Changing a minibinder against Campylobacter jejuni spectinomycin 9-adenylyltransferase

The target is spectinomycin 9-adenylyltransferase from Campylobacter jejuni.

Target sequence: MNINEFPQQVNQVISIAETILQGQILGIYLYGSATMNGLRPDSDIDILIITKQELSNSIRADLTKQLLKISGSVGCIEKRPLEVTIINQSDIVPLQFPPKCQYMYGEWLRGEMEAGEYPQACNDPDIMILLWQARKNSITLKGAESKELIPAIPFHEIKKAIRFSLPGLISSFKGDERNVLLTLSRMWFTLVTEEITTKDVAAKWVILKLPERFPPLLTTAKEAYLGNLSDEWETVEKEAMALVEYMKKQIEELLRTE

Starting binder sequence: MRFEDLSEEQKERLRRVFERRGFPFRILPFGFSEEDDEGQAGMRSLDRRAYRRANEIGPEESPSDAVFKLKTELRSLIREIAAEQER

The two are predicted to dock like this:
């Protein structure tokens, strides 16, 4: 990515953070799509901020009010959806599991945020993967390089995050079929390769490894994610659940090996 | 609070909330409570799943408004159920 081709929203997030967090900022990083595939016209903007201290409730309110003005809903032409994660460095040095996150802005929370319910601190296994990804592949927007602030993350911590997330993911399959199949694909890919890739690339990779009865189902999930078809899962429930069970077993075996 | 620990009447009340708001009941997390880490994580997971579903189905209102209304009704019902179990 060319440094001078960042969406204007990235500069707006930096300005908001500098105004509200001021001397608390240790680093600001762009990660995710921008560092794997480049920013597509409709990509989310994923930003990590590492701070010296925990956030007060007044800071949470101020950040949320300003981010609401510059973030857009999915499908909005003028504005990309923002995901802004804020982590207090002392919460990750030393690493703990699940890692503590001080704040996460996301469009799925817009209703609450507009109603005055601002993002609160939480402990979340997915933050371990976020930290790992940001340390490996991020663009430094402000402050120290991510490797200087984020400790090295052994792969067994990533396996632990996947292990913790897997039961909840599987149990939520009905009603979220596309996402569950694609997330399982990413988990499988990561466990084999120790890399992170996009949902469609992971699905394509997994399709090549499946018994012949399953590729059409995973292809449907991939193509629906890409916008190429509408998916419906009620009429194929038994077969889809068999695919989930197959993928679950492959992932569980990979989690058992050292 | 876990779904399997609820009475059949309580489970049916939860199903009606999802049906009324136009969401499939099966997106309900296995743990849902405002009082412990597991329940809060479950509710955060519900946020993202409901938002994805609203974007896929295209509800009459914006996806984020639809999610907020669902969560508001669920929080109210969860509090009622918790009070019933305390009696």
């Amino acid at each position: 990515m060319n440094i001078n081709e960042f969406p204007q929203q990235v500069n707006q997030v930096i300005s908001i953070a500098e105004t509200i967090l001021q001397g608390q900022i240790l680093g600001i990083y762009l990660y995710g799509s921008a560092t794997m595939n480049g920013l597509r016209p409709d990509s989310d903007i994923d930003i990590l901020i590492i701070t010296k201290q925990e956030l007060s409730n007044s800071i949470r309110a101020d950040l949320t009010k300003q981010l609401l003005k510059i973030s857009g809903s999915v499908g909005c032409i003028e504005k990309r959806p923002l995901e802004v994660t804020i982590i207090n460095q002392s919460d990750i040095v030393p690493l703990q599991f699940p890692p503590k996150c001080q704040y996460m802005y996301g469009e799925w929370l817009r209703g609450e945020m507009e109603a005055g319910e601002y993002p609160q601190a939480c402990n979340d296994p997915d933050i371990m993967i976020l930290l790992w990804q940001a340390r490996k592949n991020s663009i430094t927007l402000k402050g120290a390089e991510s490797k200087e602030l984020i400790p090295a993350i052994p792969f067994h911590e990533i396996k632990k995050a996947i292990r913790f997330s897997l039961p909840g993911l599987i149990s939520s399959f009905k009603g979220d079929e596309r996402n569950v199949l694609l997330t399982l694909s990413r988990m499988w890919f990561t466990l084999v390769t120790e890399e992170i890739t996009t949902k469609d690339v992971a699905a394509k990779w997994v399709i090549l490894k499946l018994p012949e009865r399953f590729p059409p189902l995973l292809t449907t999930a991939k193509e629906a994610y890409l916008g190429n078809l509408s998916d419906e899962w009620e009429t194929v429930e038994k077969e889809a659940m068999a695919l989930v069970e197959y993928m679950k077993k492959q992932i569980e075996e990979l989690l058992r090996t050292e | 609070m876990r779904f399997e620990d609820l009475s059949e009447e309580q489970k049916e009340r939860l199903r009606r909330v999802f049906e009324r708001r136009g969401f499939p009941f099966r997106i309900l997390p296995f743990g849902f409570s405002e009082e412990d880490d597991e329940g809060q994580a479950g509710m955060r997971s519900l946020d993202r799943r409901a938002y994805r579903r609203a974007n896929e189905i295209g509800p009459e209102e914006s996806p984020s408004d639809a999610v907020f209304k669902l969560k508001t009704e669920l929080r109210s019902l969860i509090r009622e159920i918790a009070a019933e179990q305390e009696r």

All structures and effects on binding here are computed predictions, presumably reasonable but not measured.

What does Asp47Leu do in the binder's second helix, where Asp47 rests against the target's Trp108 and near its Glu112? The change is expected to enhance affinity greatly, and this mutant becomes the incumbent, the design on which further changes are made. Leu47 only grazes Trp108, so the likely benefit is relief of repulsion between two negative charges. The binder's Arg49 also shifts from target Ser172 toward Gly168 and Leu169.

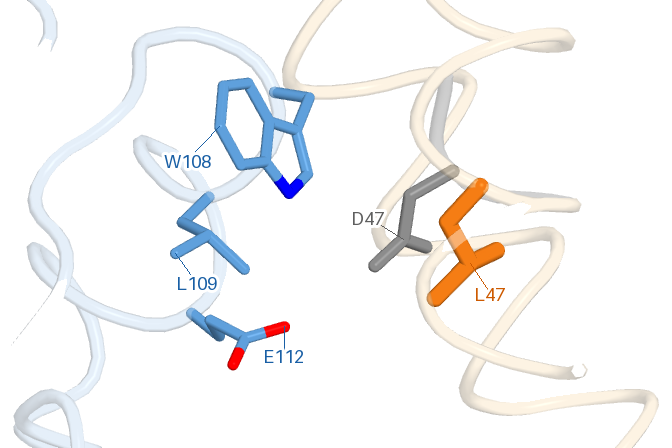
Asp47Leu beside target Trp108, Leu109 and Glu112, with the old side chain gray, the new one orange and target residues blue. Throughout, dashed lines are the polar contacts of just the one model drawn; a bond that most other predictions lack is treated as absent in the text.

How does Arg26Ser/Ile27Leu fare in a binder loop, where Arg26 brushes target Ser172 and Lys174 and Ile27 has no steady partner? The pair is expected to enhance affinity and is carried forward. Ser26 settles against both target residues and hydrogen-bonds to the Lys174 backbone, while Leu27 lightly touches target Ser172 and Asp176. A small polar side chain may fit this surface more closely, though neither change is tested alone.

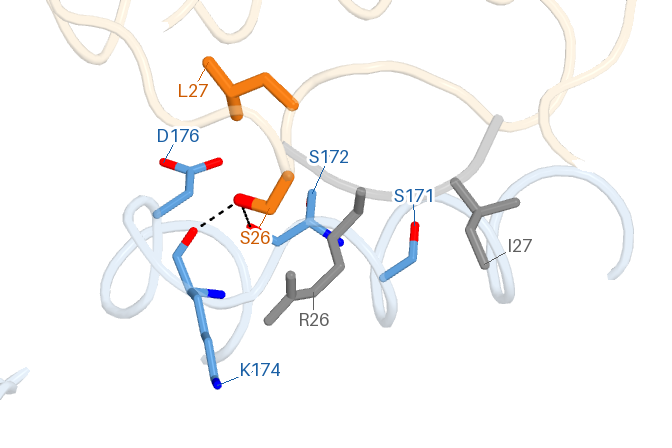
Arg26Ser/Ile27Leu beside target Ser171, Ser172, Lys174 and Asp176.

What follows from Asp37Gln, at a second-helix position that just reaches target Asn123? Predicted affinity is about the same, and the incumbent stays. Gln37 skims target Pro98 and Asn123, which suggests a position too peripheral for its charge to matter much.

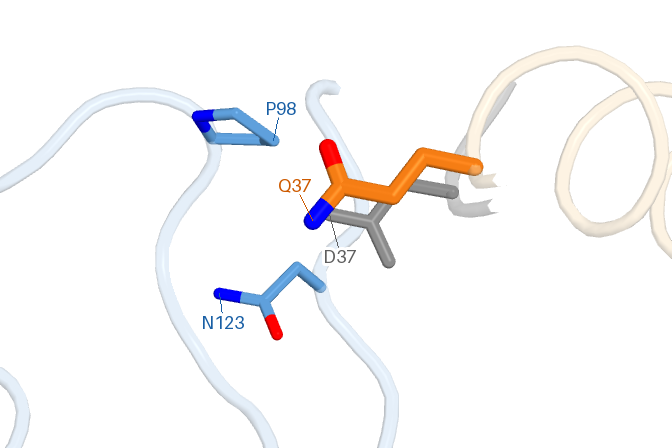
Asp37Gln beside target Pro98 and Asn123.

What about Asp37Thr/Arg48Asp/Phe68Tyr? Asp37 grazes target Asn123, Arg48 forms a salt bridge with target Glu83 and leans on Trp108, and Phe68, in the third helix, covers target Gly111, Glu112 and Ala115. The combination is expected to reduce affinity sharply and is dropped. No reliable bound arrangement emerges, so new contacts cannot be assigned. Asp48 might repel Glu83, or the tyrosine hydroxyl might fit poorly against the target helix.

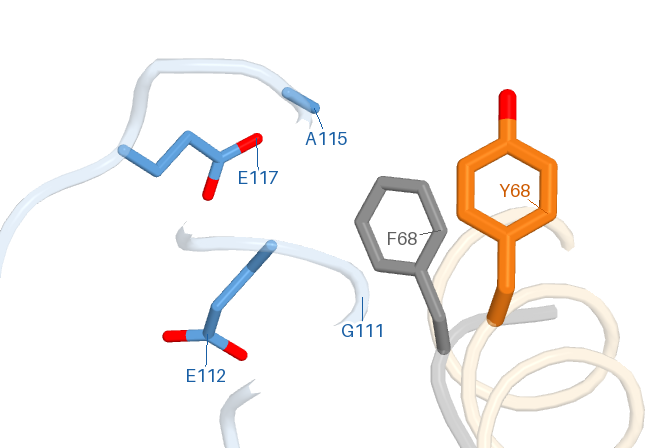
Phe68Tyr, laid onto the incumbent's pose, beside target Gly111, Glu112, Ala115 and Glu117.

How does Arg44Lys/Arg75His compare? In the second helix, Arg44 lies against target Cys122, hydrogen-bonds to the Asn123 backbone and forms a salt bridge with Asp124; in the third, Arg75 pairs with target Glu117. A large reduction in affinity is expected, so the incumbent stands. Lys44 keeps only the Cys122 contact, and His75 has no lasting partner. Lysine probably cannot reproduce arginine's spread of hydrogen bonds, and histidine is shorter and mostly uncharged, so either could contribute.

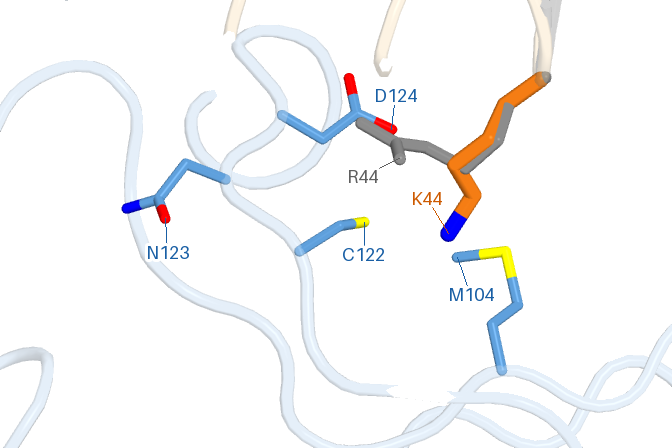
Arg44Lys beside target Met104, Cys122, Asn123 and Asp124.

What happens with Phe18Leu/Asn55Ala, given that first-helix Phe18 has no steady target contact and second-helix Asn55 touches target Val74? This mutant is expected to reduce affinity and is set aside. Ala55 still meets Val74, but other binder residues lose packing against target Ser172 and Gly175. Contacts at the changed positions do not explain the result; Phe18 may help support the binder's fold.

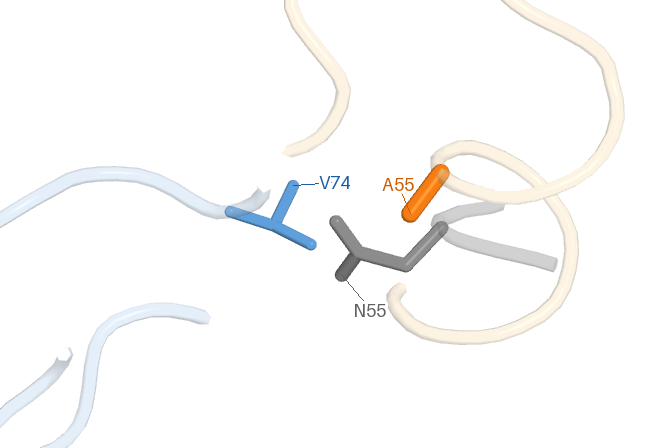
Asn55Ala beside target Val74.

What does Phe68Arg do alone, replacing the ring that lies over target Gly111, Glu112 and Ala115? It is expected to reduce affinity greatly and is not kept. The binder can no longer be placed with confidence. Despite the acidic residues nearby, this patch seems to prefer a flat, nonpolar ring to a flexible, charged chain.

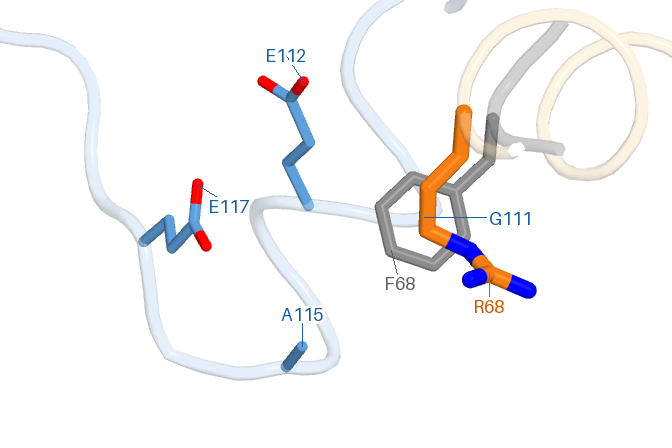
Phe68Arg beside target Gly111, Glu112, Ala115 and Glu117.

And Asp37Pro/Phe68Arg, which replaces the same ring along with the aspartate that grazes target Asn123? Much lower affinity is expected, leaving the incumbent in place. Pro37 has no steady contact, and Arg68 reaches target Gly111 and Glu112 but not Ala115. Proline may disturb the helix, although Phe68Arg alone already produces a large predicted loss.

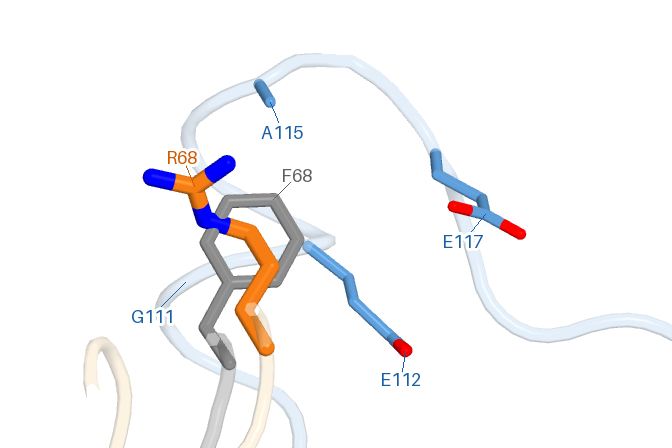
Phe68Arg in the double mutant, beside target Gly111, Glu112, Ala115 and Glu117.

How does Leu47Ser/Arg48Lys/Arg53Ile fare along the second helix? Leu47 skims target Trp108, Leu109 and Glu112, Arg48 engages target Glu83 and Trp108, and Arg53 hydrogen-bonds to the backbone of target Gly175. Together the changes are expected to enhance affinity, making this the incumbent. Ser47 and Lys48 both rest on Trp108, the Glu83 salt bridge disappears, and Ile53 lies against target Asp176. The binder's Arg75 adds a salt bridge to target Glu112. Smaller side chains may let the helix seat better, but no single change can take the credit.

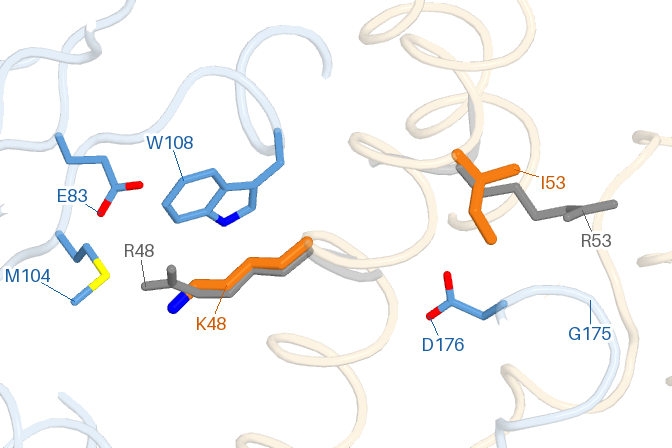
Arg48Lys/Arg53Ile beside target Glu83, Trp108, Gly175 and Asp176.

What comes of Ser26Arg/Arg44Lys, when Ser26 now hydrogen-bonds to the backbones of target Ser172 and Lys174, and Arg44 holds target Cys122, Asn123 and Asp124? The pair is expected to reduce affinity steeply and is discarded. Arg26 keeps Lys174 but loses Ser172, while Lys44 retains only the Asp124 salt bridge. Losing backbone hydrogen bonds at two separate sites is a plausible cause.

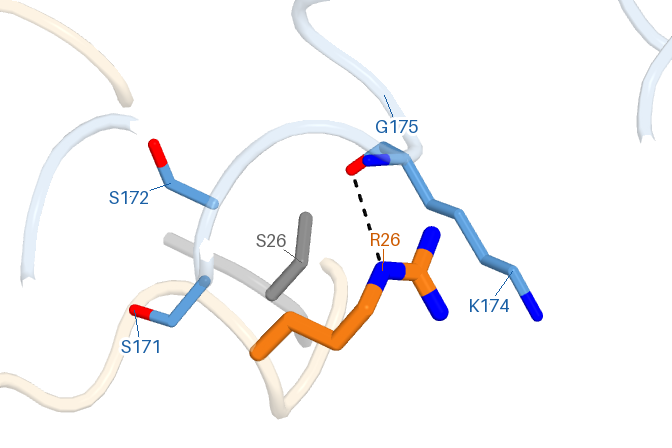
Ser26Arg beside target Ser171, Ser172, Lys174 and Gly175.

What is the effect of Glu56Arg, where second-helix Glu56 forms a salt bridge with target Arg178? Reduced affinity is expected, so glutamate stays. Arg56 hydrogen-bonds to the backbone of target Gly175, which apparently does not make up for breaking the bridge and bringing another positive charge to the area.

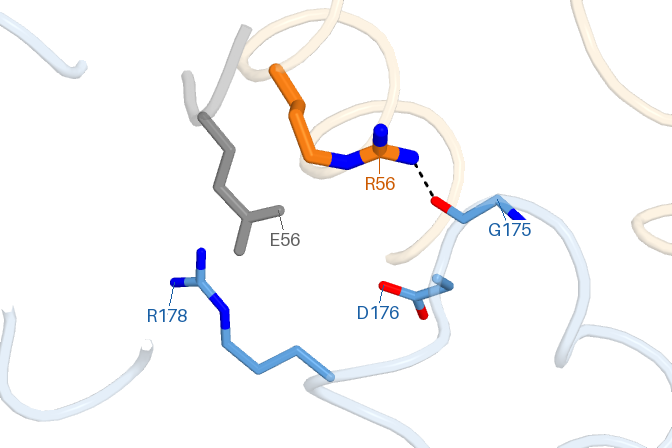
Glu56Arg beside target Gly175, Asp176 and Arg178.

Where does Ser26Thr/Arg44Lys/Ser47Arg land? Ser26 bonds to target Ser172 and Lys174, Arg44 spans target Cys122 to Asp124, and Ser47 touches target Trp108. This mutant is expected to reduce affinity greatly, and the incumbent remains. Thr26 keeps only the Lys174 hydrogen bond and Lys44 only the Asp124 bridge, while Arg47 meets target Leu109 and pairs with Glu112, which the binder's Arg75 releases. Arg44Lys, common to three large predicted losses, is the likeliest cause, though it is never isolated.

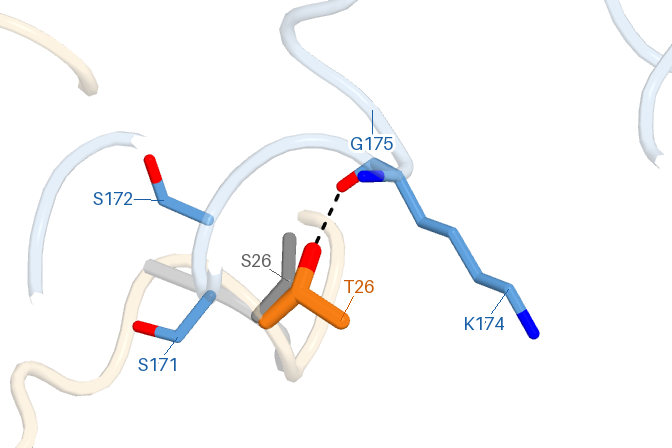
Ser26Thr beside target Ser171, Ser172, Lys174 and Gly175.

What does Phe30Glu/Gly42Asn/Asn55Ala bring? Loop residue Phe30 lies on target Pro167 and Ser171, second-helix Gly42 has no steady partner, and Asn55 touches target Val74. Affinity is expected to stay roughly level, and the changes are not adopted. Glu30 and Ala55 lose those contacts, while Asn42 brushes target Phe164. The binder's Glu38 and Ala41 also gain packing against Phe164, perhaps offsetting the losses.

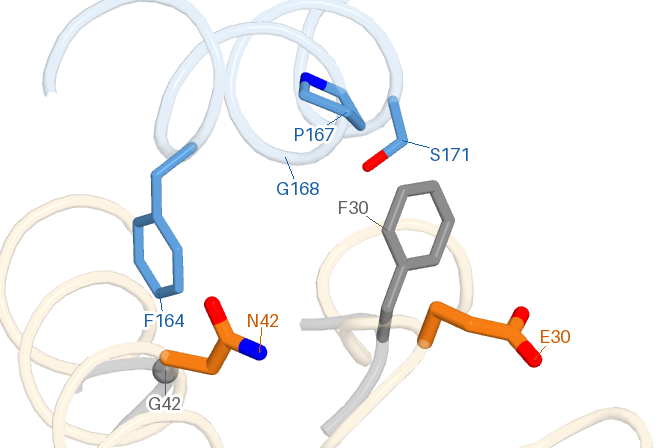
Phe30Glu/Gly42Asn beside target Phe164, Pro167, Gly168 and Ser171.

How does Ser26Asn/Arg49Val/Phe68Asp compare? Ser26 bonds to target Ser172 and Lys174, second-helix Arg49 hydrogen-bonds to target Gly168 and Ser172, and Phe68 covers target Gly111 and Glu112. The trio is expected to reduce affinity and is left behind. Asn26 bonds to the backbones of target Ser171 and Lys174, Val49 trades the hydrogen bonds for contact with target Asp176, and Asp68 touches Gly111 close to the negative Glu112. Charge repulsion and the lost Arg49 bonds may both contribute.

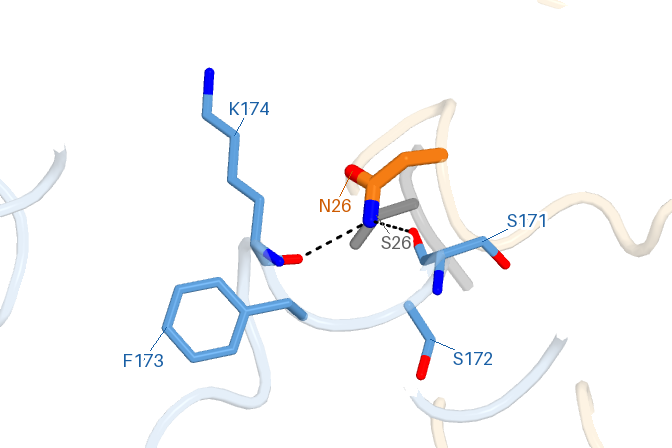
Ser26Asn beside target Ser171, Ser172, Phe173 and Lys174.

The best design overall is the incumbent produced by Leu47Ser/Arg48Lys/Arg53Ile. Relative to the start it carries Arg26Ser/Ile27Leu/Asp47Ser/Arg48Lys/Arg53Ile, which together are expected to enhance affinity greatly, and its interface is predicted with confidence.

Final binder sequence: MRFEDLSEEQKERLRRVFERRGFPFSLLPFGFSEEDDEGQAGMRSLSKRAYRIANEIGPEESPSDAVFKLKTELRSLIREIAAEQER

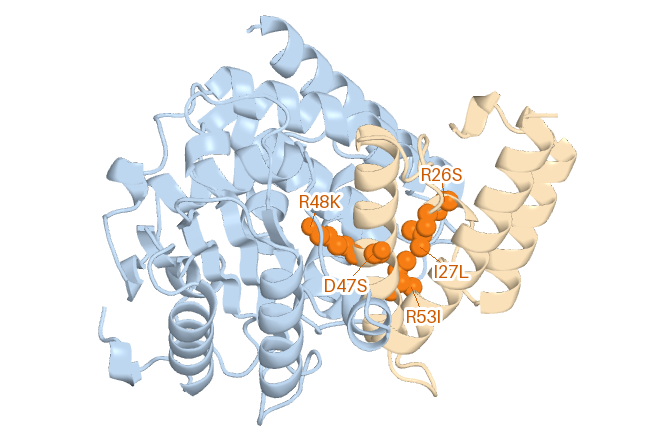
The whole final complex, with the target pale blue, the binder pale orange and side chains that differ from the start as orange spheres.

The predictions favor a binder whose second helix carries most of the interface. That helix offers arginine at 44 to the target's Cys122 to Asp124 loop, an uncharged residue such as serine or leucine at 47 beside target Trp108, and glutamate at 56 opposite target Arg178. Lys48, Arg49 and Ile53 also suit the binder, although they are judged only in combinations. Its Tyr51, against target Glu107 and Trp108, and its Arg52, paired with target Asp176, are never varied.

Elsewhere on the binder, the predictions favor phenylalanine at 68 over target Gly111 and Glu112 and, less certainly, arginine at 75 for target Glu112 and Glu117 and a small serine at 26 against the target backbone at Lys174. They argue against aspartate at 47, a charged residue at 68, a charge reversal at 56 and, probably, lysine in place of arginine at 44.